# Substitutions at a nanobody interface with a putative thioesterase

The starting design was a nanobody (VHH) directed against a putative thioesterase from Owenweeksia hongkongensis. All structures and changes in binding described here were computed, not measured in the laboratory.

Target sequence: MTAKHSISFTVRDSEIDDMGHVNNVVYLKWVQDVAISHWYSVAEPDDLENYKWVVRRHELDYLKAAMPNDIITATTWIESLEGVSSIRMVEIKRGDTILAKAKTTWIMLDAKTGRPARVTQKMQDSFLI

Starting nanobody: QVQLQESGGGLVQAGGSLRLSCAASGTSDSINLMGWYRQAPGKERELVAGILSVGAANYADSVKGRFTISRDNAKNTVYLQMNSLKPEDTAVYYCAVPIISSDEGNLLLHYWGQGTQVTVSS

Predicted structure:
Amino acid sequence: MTAKHSISFTVRDSEIDDMGHVNNVVYLKWVQDVAISHWYSVAEPDDLENYKWVVRRHELDYLKAAMPNDIITATTWIESLEGVSSIRMVEIKRGDTILAKAKTTWIMLDAKTGRPARVTQKMQDSFLI
Amino acid sequence: QVQLQESGGGLVQAGGSLRLSCAASGTSDSINLMGWYRQAPGKERELVAGILSVGAANYADSVKGRFTISRDNAKNTVYLQMNSLKPEDTAVYYCAVPIISSDEGNLLLHYWGQGTQVTVSS
């Protein structure tokens, strides 16, 4: 099982589309925000220099609309971290209500060569405990 | 080409205040996270504070209650208000900006500023 990472924020007016609710593209931005936040909460400075991540795939389920002034909690965890890849899950909630779910495939690259790099045991220990 | 322009460092007496700023330019991509790291002489670079585009902020324990991070999304600029400065806060402060680059195939790239010196005298 993995440690979960969460962020909380209030929906801003700039995120509301002409239909009066959060634009679906904004959910992807929130998915990336919580993922990046999680990586930077775990990564050591050397990891930031030695490794890069590329997004291979996002899968999003849009379940309910986020509305102006909602307080959003985005929670993420790593479902698998092995080989050269990470499978990351994200839930976007308002209180107990799930608004969206995401599954993101990230590929780790060696920063110097640009080639896929194997996830280290240290990273697995940091993310999957 | 992403460029980071830092400013606001300097020499200050203990108990004083400084405000750092860092403006990011050269990208049309959204900047999800902006933050500050610092490196004191003889020590490893450490995270000081980060702030997400949605406004959620996090801080190192050593600066909680004394430092406040904020950002202006329209200007791609992050600020660090440093109050109640201590000699232990003496370091080079680096702006840090990860960007998922659409031009680079959705690669998460990490950009560092050149660093700005903060010196706190006792």
């Amino acid at each position: 099982m993995t440690a979960k990472h969460s962020i909380s924020f209030t929906v801003r007016d700039s995120e509301i589309d002409d239909m009066g609710h959060v634009n679906n593209v904004v959910y992807l931005k929130w998915v990336q925000d919580v993922a990046i936040s999680h990586w930077y909460s775990v990564a050591e400075p050397d990891d930031l220099e030695n490794y890069k991540w590329v997004v291979r795939r996002h899968e999003l389920d849009y379940l309910k609309a986020a509305m102006p002034n909602d307080i959003i909690t985005a929670t993420t965890w790593i479902e698998s971290l092995e080989g050269v890849s990470s499978i990351r899950m994200v839930e976007i909630k308002r209180g107990d209500t799930i608004l969206a779910k995401a599954k993101t495939t990230w590929i780790m690259l060696d920063a110097k060569t640009g080639r896929p790099a194997r996830v280290t045991q240290k990273m697995q220990d940091s993310f999957l405990i | 080409q992403v460029q980071l322009q830092e400013s606001g460092g300097g020499l200050v007496q203990a108990g004083g205040s400084l405000r750092l700023s860092c403006a990011a330019s050269g990208t049309s991509d959204s900047i999800n996270l902006m933050g500050w790291y610092r490196q004191a002489p003889g020590k490893e670079r450490e995270l000081v504070a980060g702030i997400l585009s949605v406004g959620a902020a996090n801080y190192a324990d050593s600066v909680k209650g004394r430092f406040t991070i904020s950002r202006d999304n329209a200007k791609n600029t992050v600020y660090l208000q440093m109050n109640s400065l201590k000699p232990e806060d003496t370091a080079v402060y680096y702006c840090a900006v990860p960007i998922i680059s659409s031009d680079e195939g959705n690669l998460l790239l990490h950009y560092w500023g050149q660093g700005t010196q903060v010196t706190v005298s006792s």

Residues are numbered sequentially along each chain, not by an antibody scheme.

The nanobody sat across the target helix bearing Lys29, Asp33, Ile36 and Tyr40. CDR1 lay against this helix, while CDR2 also reached the target's Ile7, Phe9 and Arg12. CDR3 extended from the helix to a strand, pairing with the backbone of target Trp53 and Val55. Each candidate was compared with its parent, the best design up to that point.

## Leu52Asn

The first candidate replaced CDR2's Leu52, which rested against target Ile7, Asp33 and Ser37, with asparagine. Introduced into the binder, Leu52Asn gave a predicted affinity that was severely compromised.

The variant could not be placed reliably on the target, so its contacts were unknown. A polar amide was probably a poor replacement for leucine beside the nonpolar Ile7. The starting design remained the parent.

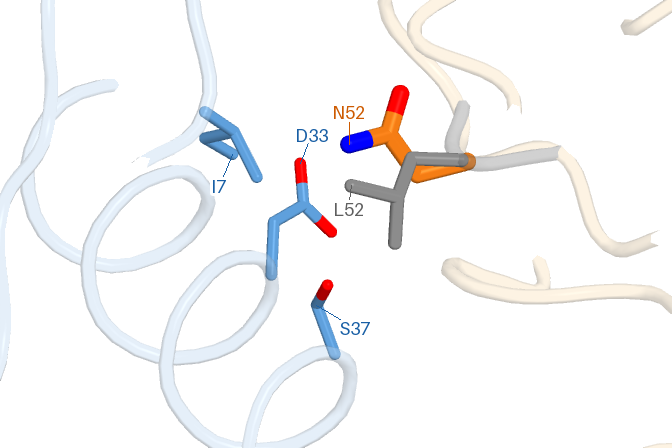
Leu52Asn laid onto the parent's pose, with the old side chain in gray, the new one in orange, and target Ile7, Asp33 and Ser37 in blue. Each close-up shows one of several predicted models, with close polar atoms joined by dashes; the discussion ignores those that don't recur across predictions.

## Asn106Trp

In CDR3, Asn106 formed a backbone-to-backbone hydrogen bond with target Val55. Under Asn106Trp, predicted binding to the target was essentially unaffected.

Tryptophan kept the same bond. A contact made through the main chain can be indifferent to the side chain, which likely explained the tolerance. The substitution was not carried forward.

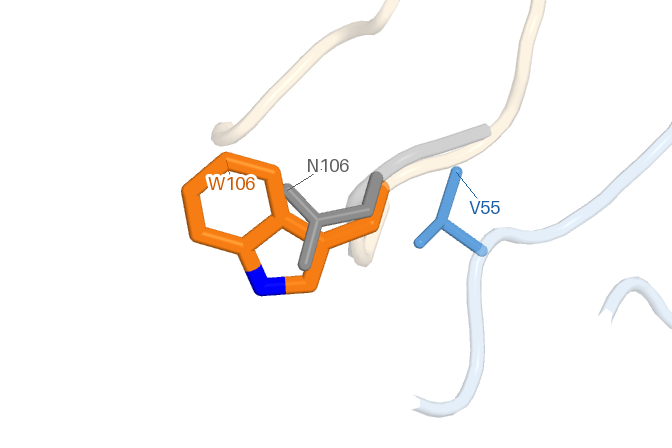
Asn106Trp beside target Val55.

## Val54Thr

Val54 of CDR2, which leaned on Phe9 in a target strand, became threonine. All told, the Val54Thr variant was predicted to bind the target more weakly.

Threonine still touched Phe9, but target Asp33 lost its hydrogen bond to binder Ser53 and its packing with binder Asn32. Threonine resembles valine with a hydroxyl in place of a methyl, so added polarity was the likely cost. The parent was retained.

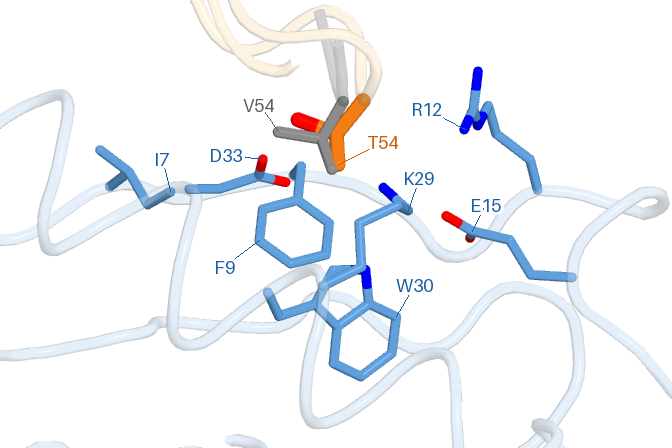
Val54Thr among target residues including Phe9, Trp30 and Asp33.

## Ser53Asp

CDR2's Ser53 hydrogen-bonded to target Lys29 and Asp33 and, through its backbone, to Arg12. The prediction marked Ser53Asp as probably a better binder.

Aspartate kept the backbone bond and formed a salt bridge with Lys29. That attraction apparently outweighed both the nearby negative charge of Asp33 and the loss of binder Asn32's packing against that residue. This candidate became the parent.

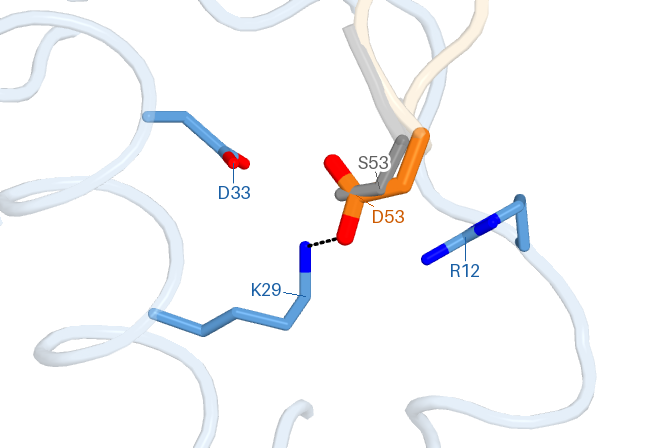
Ser53Asp with target Arg12, Lys29 and Asp33.

## Asn32Asp

Asn32 in CDR1 hydrogen-bonded to target Asp33 and lay against Ile36. Once in the binder, Asn32Asp gave a computed affinity that was greatly reduced.

The aspartate touched target Lys29 and Asp33 but made neither original interaction, while binder Tyr37 gained contact with target Tyr40. Replacing a hydrogen-bond donor with a negative charge probably turned attraction to Asp33 into repulsion. Asparagine stayed.

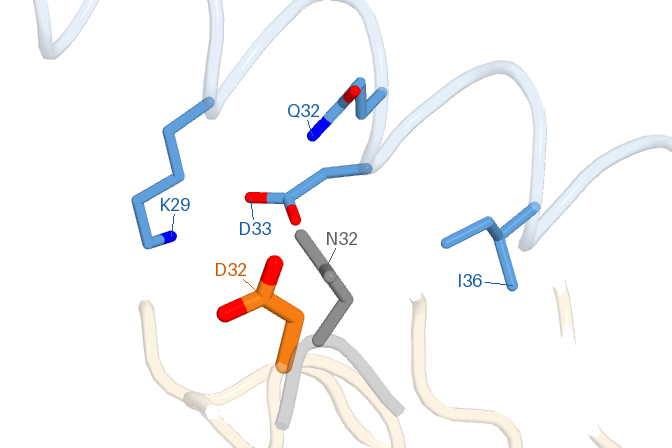
Asn32Asp facing target Lys29, Gln32, Asp33 and Ile36.

## Leu52Glu

This candidate put glutamate in place of CDR2's Leu52, which contacted target Ile7, Asp33 and Ser37. Under Leu52Glu, modelled binding was far worse.

No dependable arrangement of the complex emerged. Together with the asparagine result, this suggested a need for a hydrophobic side chain, and a carboxylate near Asp33 may have added repulsion. The parent kept leucine.

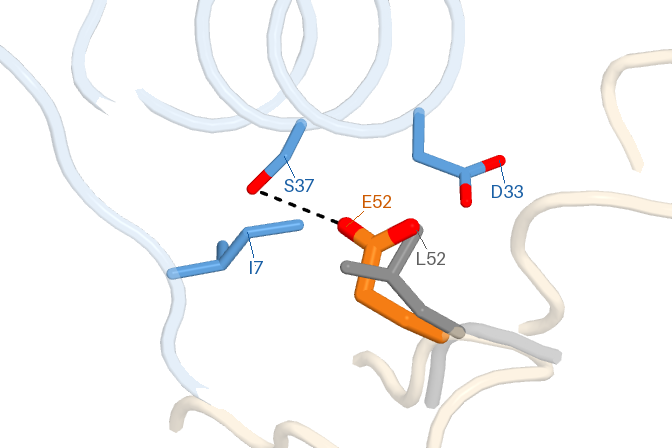
Leu52Glu near target Ile7, Asp33 and Ser37.

## Asn32Gln

Glutamine added a methylene to CDR1's Asn32, the partner of target Asp33 and Ile36. Overall, the Asn32Gln variant was expected to bind more weakly.

Glutamine hydrogen-bonded to Asp33 and the backbone of target Lys29 but left Ile36. Binder Asp53 gained a salt bridge to target Arg12, binder Leu52 lost target Ser37, and the Glu44 residues of the two chains came close. The longer amide seemed to fit less well despite its extra bond, and it was not adopted.

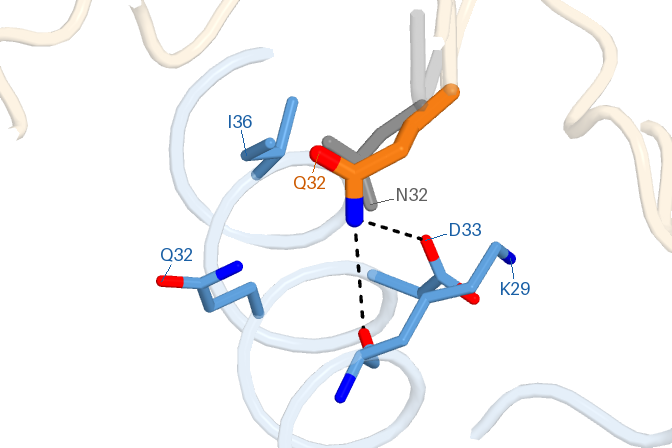
Asn32Gln alongside target Lys29, Gln32, Asp33 and Ile36.

## Asp53Glu

Asp53 of CDR2 paired with target Lys29, bonded through its backbone to Arg12 and sat near Asp33. Asp53Glu was assessed computationally as probably a worse binder.

Glutamate kept the backbone bond, formed salt bridges with both Arg12 and Lys29, and avoided Asp33. These favorable-looking contacts did not explain the result, although ordering a more flexible side chain may have carried a cost. Aspartate remained.

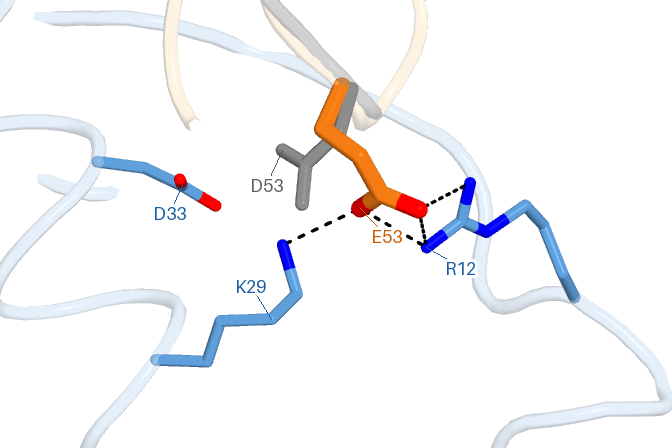
Asp53Glu with target Arg12, Lys29 and Asp33.

## Leu33Arg

CDR1's Leu33 rested on Ile36 and Tyr40 of the target helix. Introduced into the nanobody, Leu33Arg gave an improved predicted affinity.

Arginine touched the same residues without forming a salt bridge. Elsewhere, binder Tyr37 gained target Pro45, and binder Leu52 lost target Asp33. Arginine's aliphatic stem could plausibly stand in for leucine, but the contacts gave no clear reason for the gain. The new parent carried Leu33Arg/Ser53Asp.

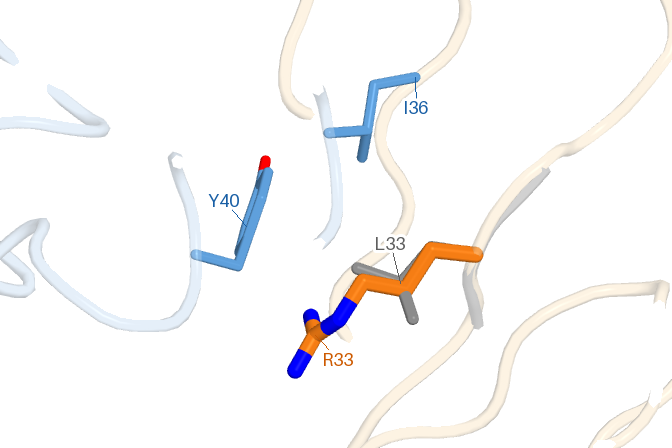
Leu33Arg against target Ile36 and Tyr40.

## His110Phe

His110 in CDR3 hydrogen-bonded to target Tyr40 and nestled against both Tyr40 and Leu48. Under His110Phe, computed binding was much worse.

Phenylalanine preserved the packing but could not make the hydrogen bond. That loss was the likely cause, and a new salt bridge between framework Arg45 and target Glu49 did not compensate. Histidine was retained.

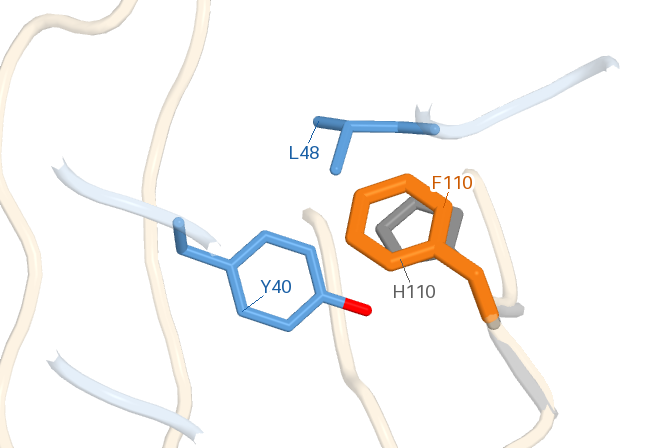
His110Phe beside target Tyr40 and Leu48.

## Leu108Phe

CDR3's Leu108 contacted target Ile36 and Trp53, and its backbone paired with that of Trp53. On balance, the Leu108Phe variant was predicted to bind far more weakly.

Phenylalanine kept these interactions and also reached target Trp39 and Tyr40. Binder Asn106 and Trp112 gained packing with target Val55 and Pro45, respectively. Added contacts could not account for the decline, though the ring may have crowded a site suited to leucine. The parent stood.

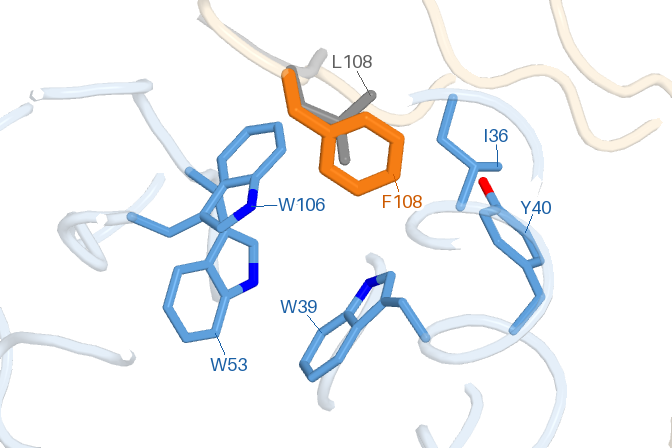
Leu108Phe amid target Ile36, Trp39, Tyr40, Trp53 and Trp106.

## Asn32Arg

Arginine replaced CDR1's Asn32, which still bonded to target Asp33 and touched Ile36. By prediction, Asn32Arg was probably a much worse binder.

Arginine formed a salt bridge with Asp33, hydrogen-bonded to target Gln32 and the Lys29 backbone, and lay against Lys29 and Ile36. These contacts alone left the outcome unexplained. Taken with the aspartate and glutamine results, it suggested that the position suited a short, neutral donor, and asparagine stayed.

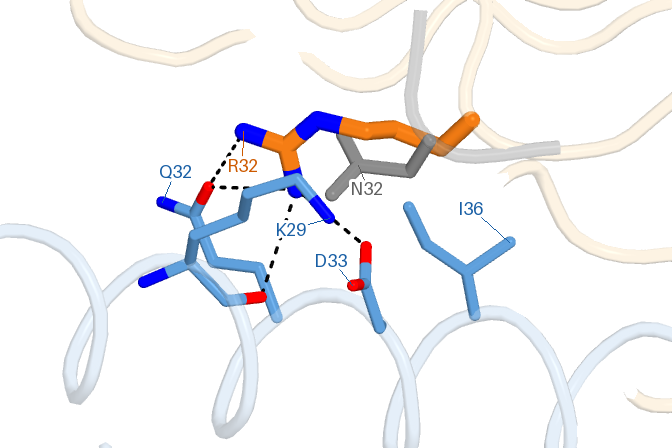
Asn32Arg with target Lys29, Gln32, Asp33 and Ile36.

## Val54Arg

CDR2's Val54 sat against the ring of target Phe9. Placed in the binder, Val54Arg gave a modelled affinity that was sharply lower.

Arginine touched target Phe9 and Arg12, bonded to the Thr10 backbone and paired with Glu15, but approached the positive charges of Arg12 and Lys29. Although binder Asp53 gained a salt bridge to Arg12, binder Asn32 and Leu52 lost packing, and His110 lost its hydrogen bond to target Tyr40. Bulk and charge at a small nonpolar site probably disturbed the wider interface. The substitution was dropped.

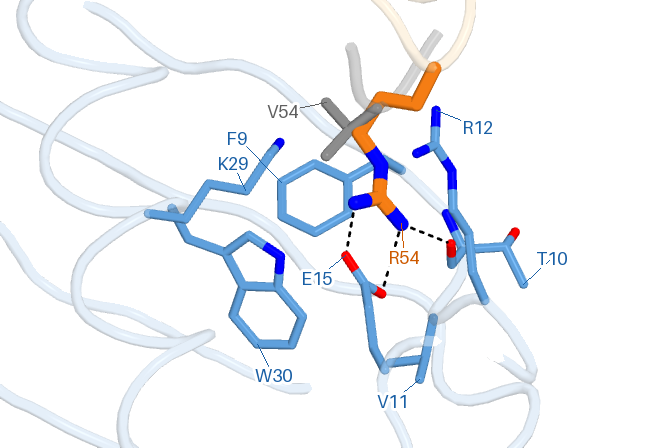
Val54Arg among target residues including Phe9, Thr10, Arg12, Glu15 and Lys29.

## Ile100Val

Ile100 of CDR3 lay on Gln32 and Ile36 of the target helix. Under Ile100Val, predicted binding was worse.

Valine, one carbon smaller, only grazed those residues. Isoleucine's extra reach apparently mattered for close packing, and the parent kept it.

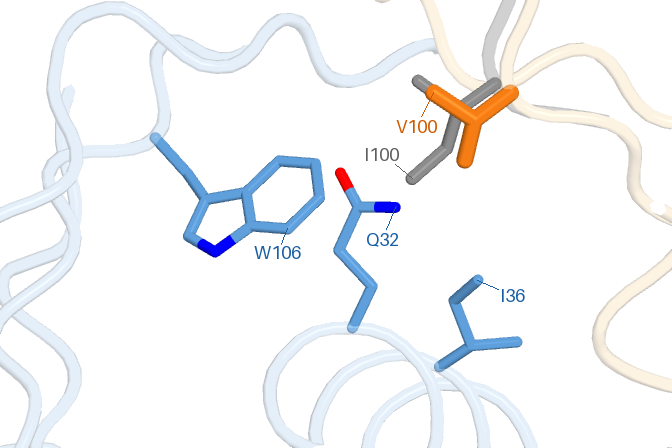
Ile100Val near target Gln32, Ile36 and Trp106.

## Val54Thr in the Leu33Arg/Ser53Asp parent

Threonine again replaced CDR2's Val54, the neighbor of target Phe9, now in the doubly substituted parent. All told, this Val54Thr variant was computed to bind much more weakly.

The Phe9 contact persisted, so the contacts did not explain the size of the loss. Both threonine results and the arginine result were nevertheless consistent with a preference for a compact nonpolar side chain. Valine remained.

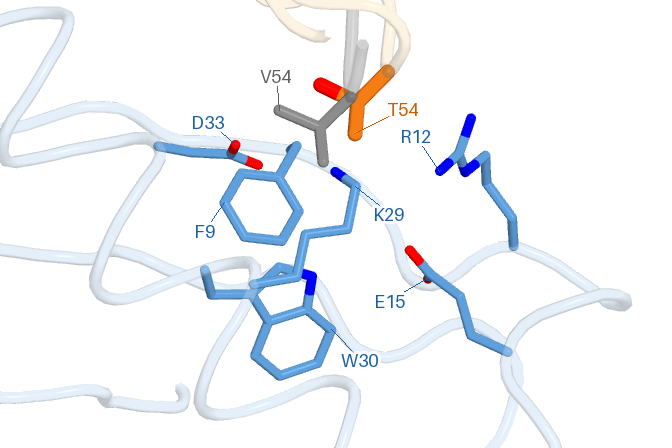
Val54Thr with surrounding target residues including Phe9, Arg12 and Trp30.

## Asp53Ser

This candidate restored serine at CDR2's Asp53, which engaged target Lys29 and Arg12 close to Asp33. The calculation marked Asp53Ser as probably a far worse binder.

Serine kept the backbone bond to Arg12 and hydrogen-bonded to Lys29 and Asp33, but the salt bridge disappeared. Given that glutamate had also fallen short of aspartate, both charge and length seemed to matter. The reversion was discarded.

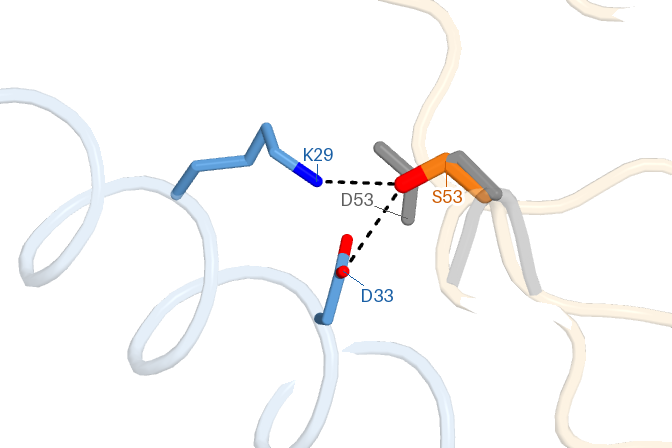
Asp53Ser beside target Lys29 and Asp33.

## Ile100Gln

Glutamine replaced CDR3's Ile100, which touched target Gln32 and Ile36. Introduced into the binder, Ile100Gln gave an expected affinity that was compromised.

Glutamine found no lasting target contact, and the nanobody shifted. CDR2 gained contacts with target Ile7, Arg12 and Asp33, but binder Asn32 and Arg33 left Ile36, and binder Tyr37 left target Pro45. As with valine, poorer hydrophobic packing against the helix was the likely cause. The parent was unchanged.

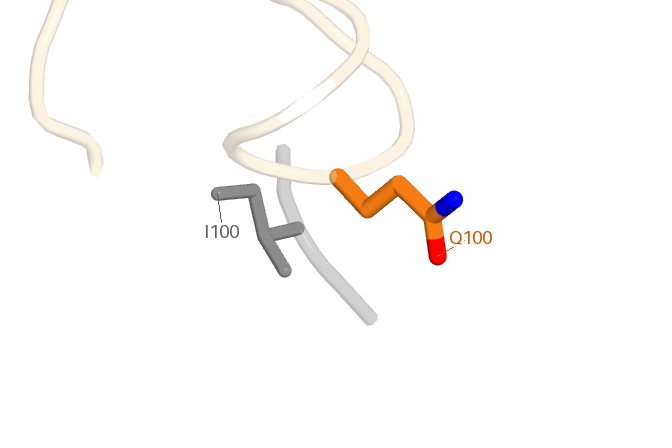
Ile100Gln, with the parent laid onto the new pose and no target residue near enough to be drawn.

## The final design and what the target favored

The best design overall was Leu33Arg/Ser53Asp. It was predicted to bind far better than the starting nanobody, and its interface was modelled with confidence.

Final nanobody: QVQLQESGGGLVQAGGSLRLSCAASGTSDSINRMGWYRQAPGKERELVAGILDVGAANYADSVKGRFTISRDNAKNTVYLQMNSLKPEDTAVYYCAVPIISSDEGNLLLHYWGQGTQVTVSS

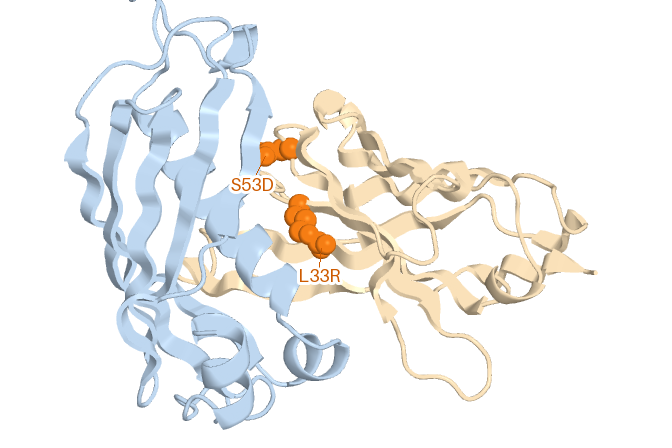
The final complex, with the target in pale blue, the binder in pale orange, and the Leu33Arg/Ser53Asp side chains as orange spheres.

The predictions favored closely fitting aliphatic side chains: binder Leu52 against target Ile7 and Ser37, Val54 against Phe9, Ile100 against Gln32 and Ile36, and Leu108 against Ile36 and Trp53. Binder positions 106 and 108 supplied backbone pairing with the target strand, and position 106 tolerated tryptophan.

Among the binder's polar positions, they favored a short neutral amide at 32 for target Asp33, a short acid at 53 for target Lys29, and a hydrogen-bonding ring at 110 for target Tyr40. At binder position 33, arginine was preferred to leucine over target Ile36 and Tyr40.

They argued against polar or charged residues at binder positions 52 and 54, a smaller or polar residue at 100, phenylalanine at 108 or 110, charge at 32, and extra length at 32 or 53. Additional contacts often accompanied weaker predicted binding, so matching side-chain size and chemistry to each site was the better guide.